Client: The target is profilin from Sar: MEGEGLNAKALNDALMKEDEWAKAIIFDQNLNIITHKNCPASVEELRPYLTAFDSRDNTIGAGFELLGEHYDVHRFHPPLVYGRRGDADVGEGISLAKGFSKKANSNIYLLITYELPIISARAVPQQINFFNNHIGELEQAQ

The starting design is this minibinder: MSEEEKELRKRAEQYAPLFKEHFGIGSEYVYYIMDFDSEEEMRRFIAWMEKVKEEREREERERQ

The two are predicted to dock like this:
């Protein structure tokens, strides 16, 4: 019988259908990793993402680190923070979304990456819809 | 801002209704997401939206 919380298998099945996302990882406010696609990040690597929405200036100044790569952050629109690495021809976008799962009674974070030619304007709406369809309620836009 | 960049932004903005409808997302997200950070991103967006528009028009003709 299925208990409370997010179903990691169902979420992984859904992540694997997102063909346009290169990496993805879903974790909660206590840094429990629920599932991932091509993103075997450590808890310590994920910890900075828990405070990514606290200060625009700090987050834009620091950028994101994932799997040994540095990404510049240049859009801060809670519940979304996103940026990229590389140049206009060879690059990889990154986007963090935050919301709440009643099933898990926890804030949940969805971090994705996507390689060109997939741009943020394409990946981020997919991320919004994935969150709302499979995870919980995305935080209200500010 | 260059004249080319201004024209690209204007052209990209014409697609806001289609973009919103295509993803079924709130207007507040459309505003945030269409804050493009390069001309190349705008060109990729415009090209993609033109393909979306053409496909919807084709589907409409087939229903008639």
């Amino acid at each position: 019988m299925e208990g409370e919380g997010l179903n990691a298998k169902a979420l992984n099945d859904a992540l694997m259908k997102e063909d346009e996302w290169a990496k993805a990882i879903i974790f909660d406010q206590n840094l429990n990793i629920i599932t991932h696609k091509n993103c075997p990040a450590s808890v310590e690597e994920l910890r900075p993402y828990l405070t990514a929405f606290d200060s625009r200036d700090n987050t834009i100044g620091a950028g994101f680190e994932l799997l040994g790569e540095h990404y510049d952050v240049h859009r801060f629109h809670p519940p979304l923070v996103y940026g990229r690495r590389g140049d206009a021809d060879v690059g990889e976008g990154i986007s963090l979304a935050k919301g709440f799962s009643k099933k898990a009674n926890s804030n949940i974070y969805l971090l994705i990456t996507y390689e060109l030619p997939i741009i943020s304007a394409r990946a981020v709406p997919q991320q919004i819809n994935f969150f709302n369809n499979h995870i919980g309620e995305l935080e209200q836009a500010q | 801002m260059s004249e080319e960049e201004k024209e690209l932004r204007k052209r990209a903005e014409q697609y806001a209704p289609l973009f919103k409808e295509h993803f079924g997302i709130g207007s507040e997200y459309v505003y945030y997401i269409m804050d493009f950070d390069s001309e190349e991103e705008m060109r990729r967006f415009i090209a993609w939206m033109e393909k979306v528009k053409e496909e919807r028009e084709r589907e409409e003709r087939e229903r008639q």

Consultant: The structures and binding effects here are all computed predictions, and they may be mistaken.

Client: What does I25L do? Binder I25 sits in a loop, against the target's P125.

Consultant: It is predicted to be neutral, so the starting design remains the running best. Leucine keeps the P125 contact, while binder Y29 loses target P79. Either greasy side chain seems adequate against the proline ring.

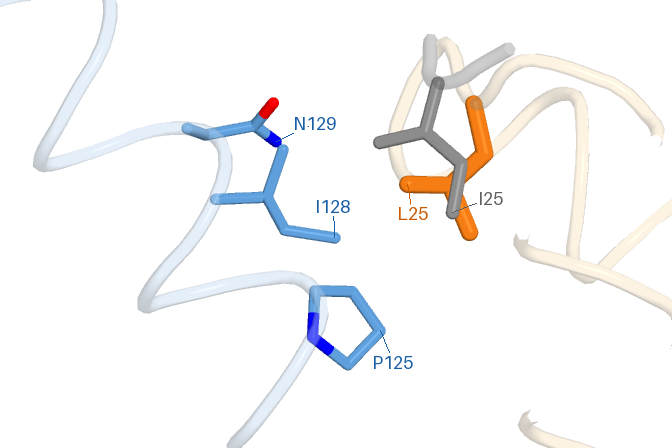
I25L near target P125, I128 and N129, with the old side chain gray, the new one orange and target residues blue. The close-ups each come from a single predicted structure, whose polar contacts are dashed; the description keeps to bonds found in a majority of the models.

Client: What about Y32E with R44Y? Binder Y32, in helix 2, touches target H77 and A141 and hydrogen-bonds to Y82 and Q142. Binder R44, in helix 3, lies along target L116 and I119 and hydrogen-bonds to A88's backbone.

Consultant: Predicted affinity is much lower, and both are dropped. E32 loses target A141 and Q142, while Y44 gains P117 but gives up the A88 bond. That lost bond or the new charge at 32 could be responsible.

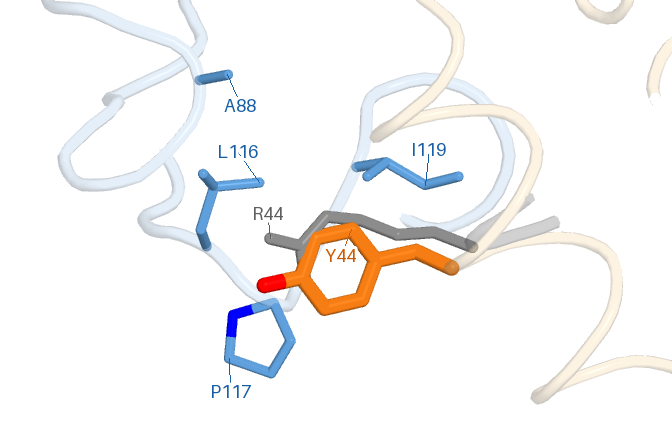
R44Y beside target A88, L116, P117 and I119.

Client: And F45I with W48D? In binder helix 3, F45 rests on target A121 and W48 on target R122.

Consultant: This variant is expected to be a far weaker binder and is set aside. It has no reliable docked position. Aspartate might seem a natural partner for arginine, but removing both rings probably strips away too much packing surface.

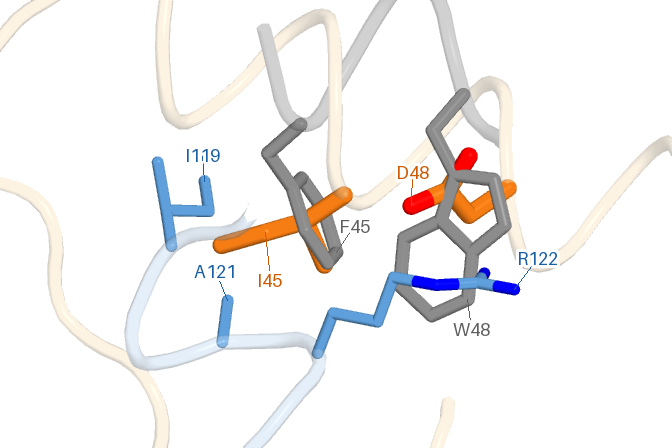
F45I and W48D with target I119, A121 and R122.

Client: Suppose binder W48, against target R122, gets W48Y alone?

Consultant: That is predicted to boost binding, and it becomes the running best. Tyrosine still offers R122 an aromatic face, a common partner for arginine. The contacts don't explain the gain: elsewhere, binder Y29 loses target L138, and binder D35 and F36 each lose an interaction with target R75.

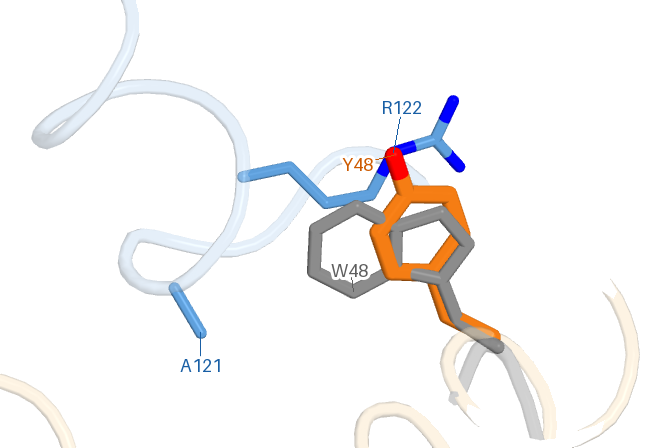
W48Y next to target A121 and R122.

Client: How about I33F with M42I? Binder I33, in helix 2, meets target A121, V124 and P125. Binder M42, in helix 3, has no consistent target contact.

Consultant: The pair is predicted to be beneficial, and both join the running best. F33 keeps those partners and adds target L80, Y82 and I128, while I42 stays off the interface. Binder D35 regains its salt bridge to target R75, and binder E41 reaches target I119. Better filling of a hydrophobic patch is plausible, though M42I may contribute from within the binder.

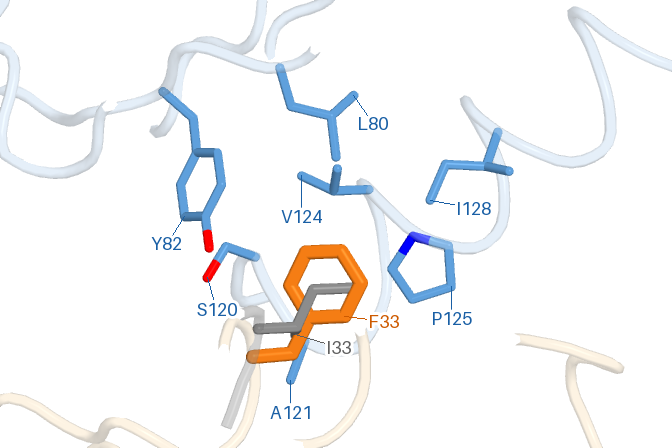
I33F among target L80, Y82, S120, A121, V124, P125 and I128.

Client: What happens with E28F and D37N? Binder E28, in helix 2, only grazes target A141. Binder D37, in a loop, forms salt bridges with target R75 and R84.

Consultant: They are predicted to diminish binding sharply, so neither stays. F28 finds no lasting partner, and N37 manages just a hydrogen bond to R75. Removing a negative charge beside these arginines is the likelier cause, but it isn't isolated.

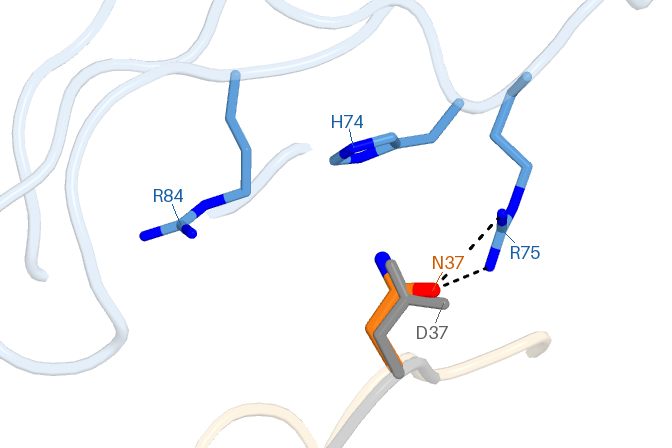
D37N near target H74, R75 and R84.

Client: And F19Y with Y32M? Binder F19, in helix 1, lies against target A121 and P125. Binder Y32 now touches target H77 and makes a backbone hydrogen bond to Y82.

Consultant: This is expected to be a stronger binder and takes over as the running best. Y19 keeps the ring contacts and adds a hydrogen bond to A121's backbone. M32 retains H77 but loses the Y82 bond. The new hydroxyl may anchor the ring, though either mutation could supply the gain.

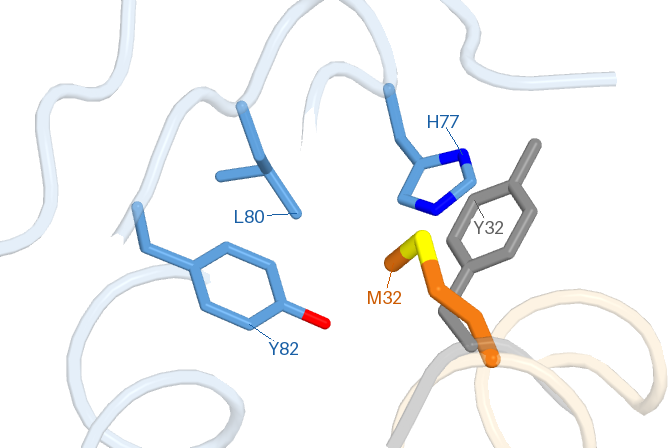
Y32M with target H77, L80 and Y82.

Client: What of F23G with D35M? Binder F23, in helix 1, covers target R122 and P125, with a backbone hydrogen bond to N129. Binder D35, in a loop, holds target R75 through a salt bridge and a backbone bond.

Consultant: The combination is predicted to be strongly deleterious and is discarded. The backbone bonds survive, but the side-chain interactions vanish and the binder shifts. Binder Y48 gains a hydrogen bond to target R122, while binder D37 loses its salt bridge to target R84. Lost packing, lost charge and glycine's flexibility could all play a part.

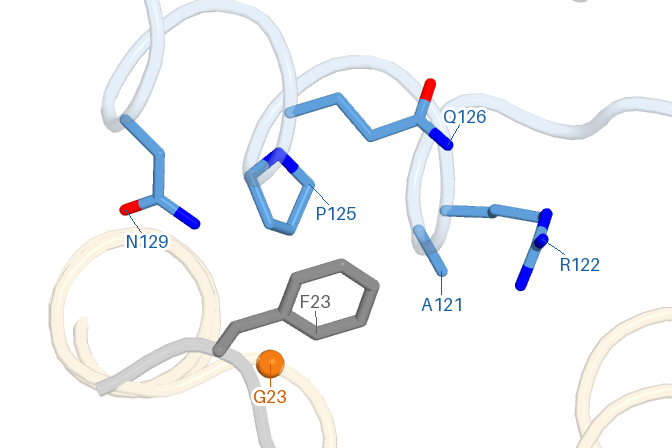
F23G beside target A121, R122, P125, Q126 and N129.

Client: What do E40R and A47K do? Neither position, both in binder helix 3, consistently touches the target.

Consultant: Predicted affinity is about the same, and the running best stands. R40 reaches target A88 and forms a salt bridge with D89, while K47 finds no partner. An exposed salt bridge may gain little, since water already satisfies both charges.

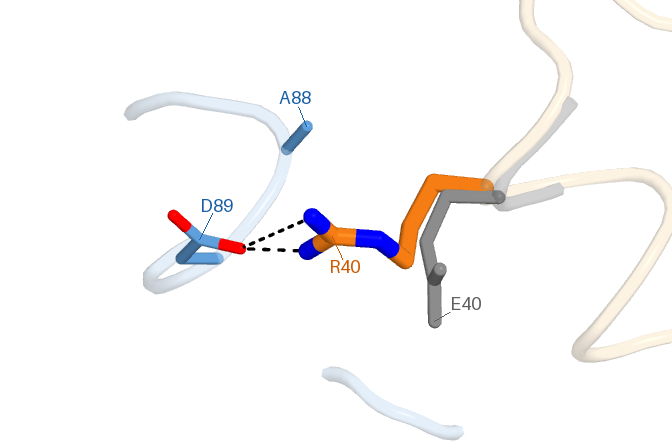
E40R near target A88 and D89.

Client: And E40R by itself, from that same unengaged glutamate?

Consultant: It too is predicted to be neutral and isn't kept. The salt bridge to target D89 forms again, so A47K is probably not masking a benefit. Binder K51 also comes near target R122, and those like charges might offset any gain.

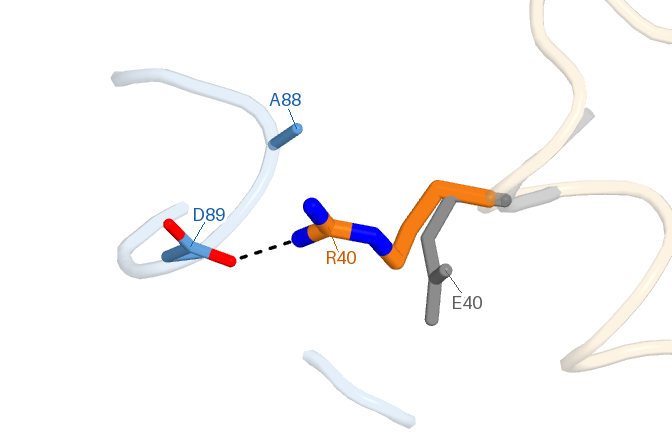
E40R alone, with target A88 and D89.

Client: What about F23I, at the binder ring covering target R122 and P125?

Consultant: Binding is expected to be essentially unchanged, so F23 stays. Isoleucine keeps P125 and the backbone bond to N129 but lets go of R122. Binder I25 picks up target I128, while binder F33 loses target L80. A nonpolar side chain over the proline appears sufficient.

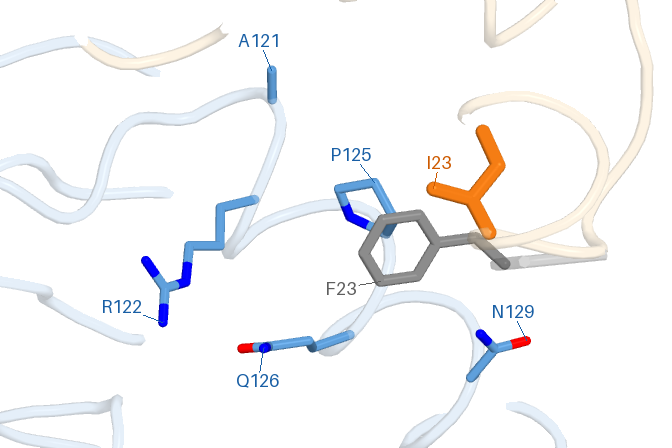
F23I with target A121, R122, P125, Q126 and N129.

Client: How does Y19K with F45L fare? Binder Y19 touches target A121 and P125 and hydrogen-bonds to A121's backbone. Binder F45 also leans on A121.

Consultant: Predicted affinity falls steeply, and the variant is dropped. No dependable arrangement of the complex emerges. Both rings around A121 are gone and a charge is introduced at a nonpolar spot, so either mutation could be at fault.

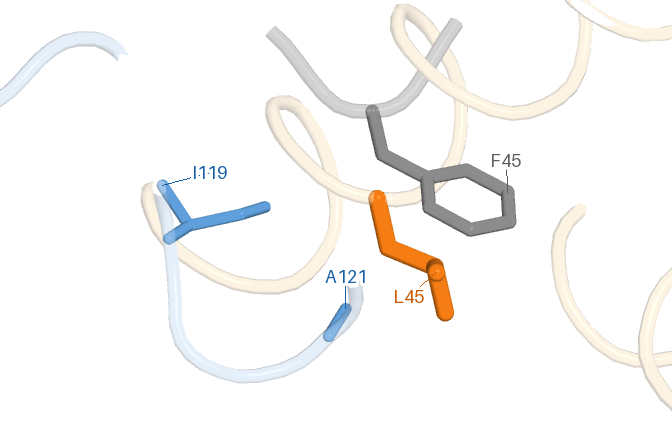
F45L near target I119 and A121.

Client: And Y15F with R63N? Binder Y15, in helix 1, and R63, at the end of helix 3, have no regular target contact.

Consultant: These are predicted to be neutral and aren't carried forward. Neither new residue engages the target, which is probably why so little changes.

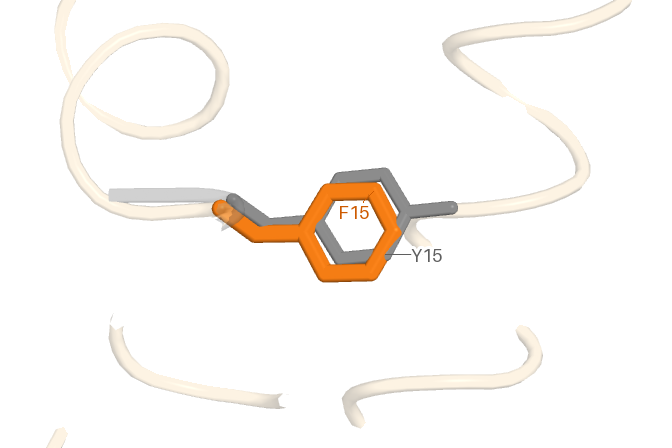
Y15F, with no target residue close enough to be drawn.

Client: What about Y29W with F33H, both in binder helix 2? Y29 contacts target L80, I128 and A141, and F33 fills the patch from target L80 and Y82 across to the helix bearing A121 through I128.

Consultant: This is expected to be a much weaker binder, and the running best holds. W29 keeps its partners and adds target P79, but H33 only brushes Y82. Polar histidine probably suits this greasy patch poorly, although tryptophan's bulk could also interfere.

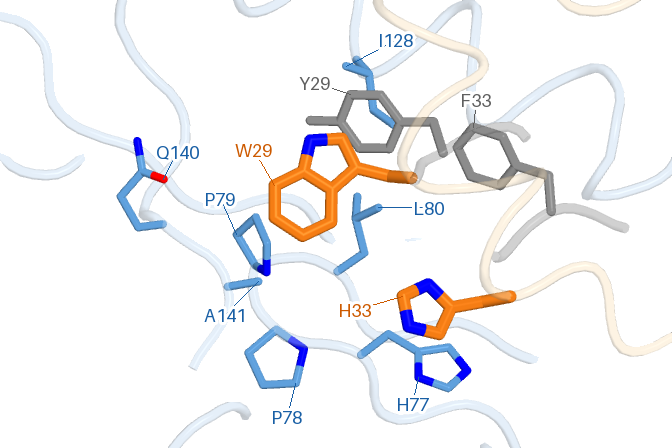
F33H and Y29W, with the old binder laid onto the new pose, near target H77, P78, P79, L80, I128, Q140 and A141.

Client: And F33L alone, in that same patch?

Consultant: Predicted affinity is comparable, and F33 is retained. Leucine keeps target Y82, A121, V124 and P125 but loses L80 and I128, while binder M32 now touches Y82. This suggests that hydrophobic character matters more here than a ring or its extra reach.

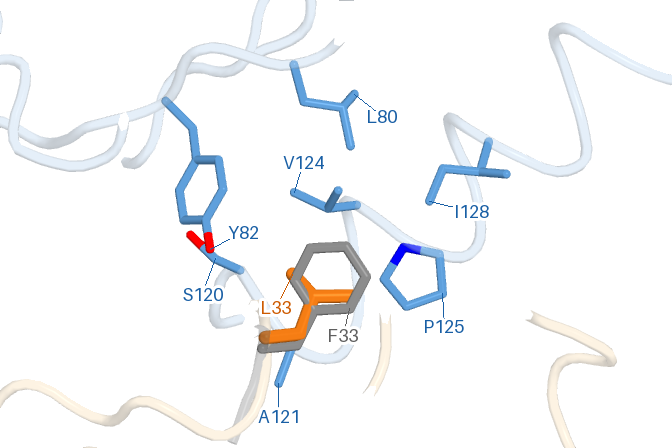
F33L among target L80, Y82, S120, A121, V124, P125 and I128.

Client: What does Y19R do, where the binder's tyrosine lies on target A121 and P125 and bonds to A121's backbone?

Consultant: It is predicted to diminish binding severely and isn't adopted. The binder finds no trustworthy placement. A positive side chain likely fits badly on this nonpolar surface, next to target R122. By analogy, Y19K could account for the earlier loss without F45L.

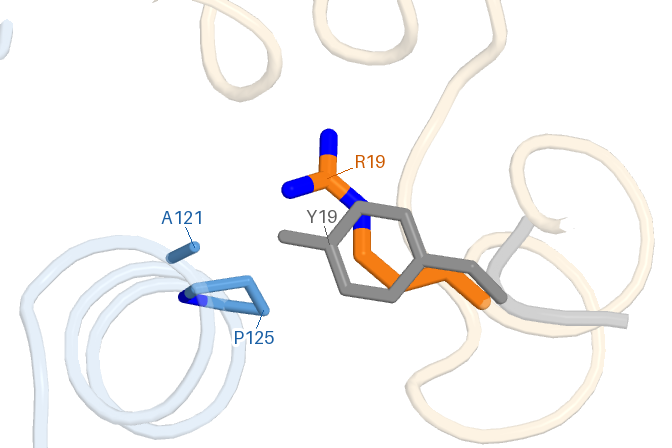
Y19R beside target A121 and P125.

Client: Which design is best overall?

Consultant: The one carrying F19Y, Y32M, I33F, M42I and W48Y, which is expected to be a far stronger binder than the starting design. Its sequence is: MSEEEKELRKRAEQYAPLYKEHFGIGSEYVYMFMDFDSEEEIRRFIAYMEKVKEEREREERERQ

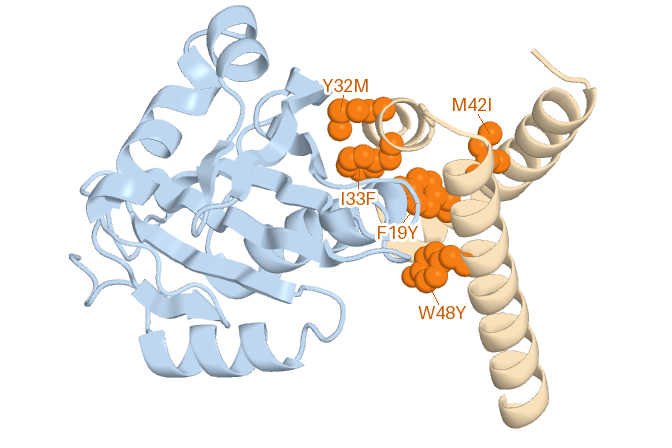
The whole final complex, with the target pale blue, the binder pale orange and side chains that differ from the start as orange spheres.

Client: So what does this target want from a binder?

Consultant: The predictions favor a hydrophobic cluster over the target helix bearing A121, V124, P125 and I128. That means an aromatic at binder 19, with tyrosine adding a hydrogen bond to the target backbone, and phenylalanine or leucine at 33. Nonpolar residues suit 23 and 25, with some freedom in shape. Binder Y29 and F45 complete the cluster, though neither is changed alone. Against target R122, tyrosine is preferred to tryptophan at binder 48.

Around that core, they favor keeping binder D35 and D37 facing target R75 and R84, binder R44 reaching target A88's backbone, and an uncharged residue such as methionine at binder 32. These preferences come from paired mutations and are less certain.

The clearest thing to avoid is a positive charge at binder 19. Histidine at 33, glycine at 23 and acids at 32 or 48 are also suspect. A peripheral salt bridge from binder 40 to target D89 brings no predicted gain, nor do the changes at binder 15 and 63, away from the interface.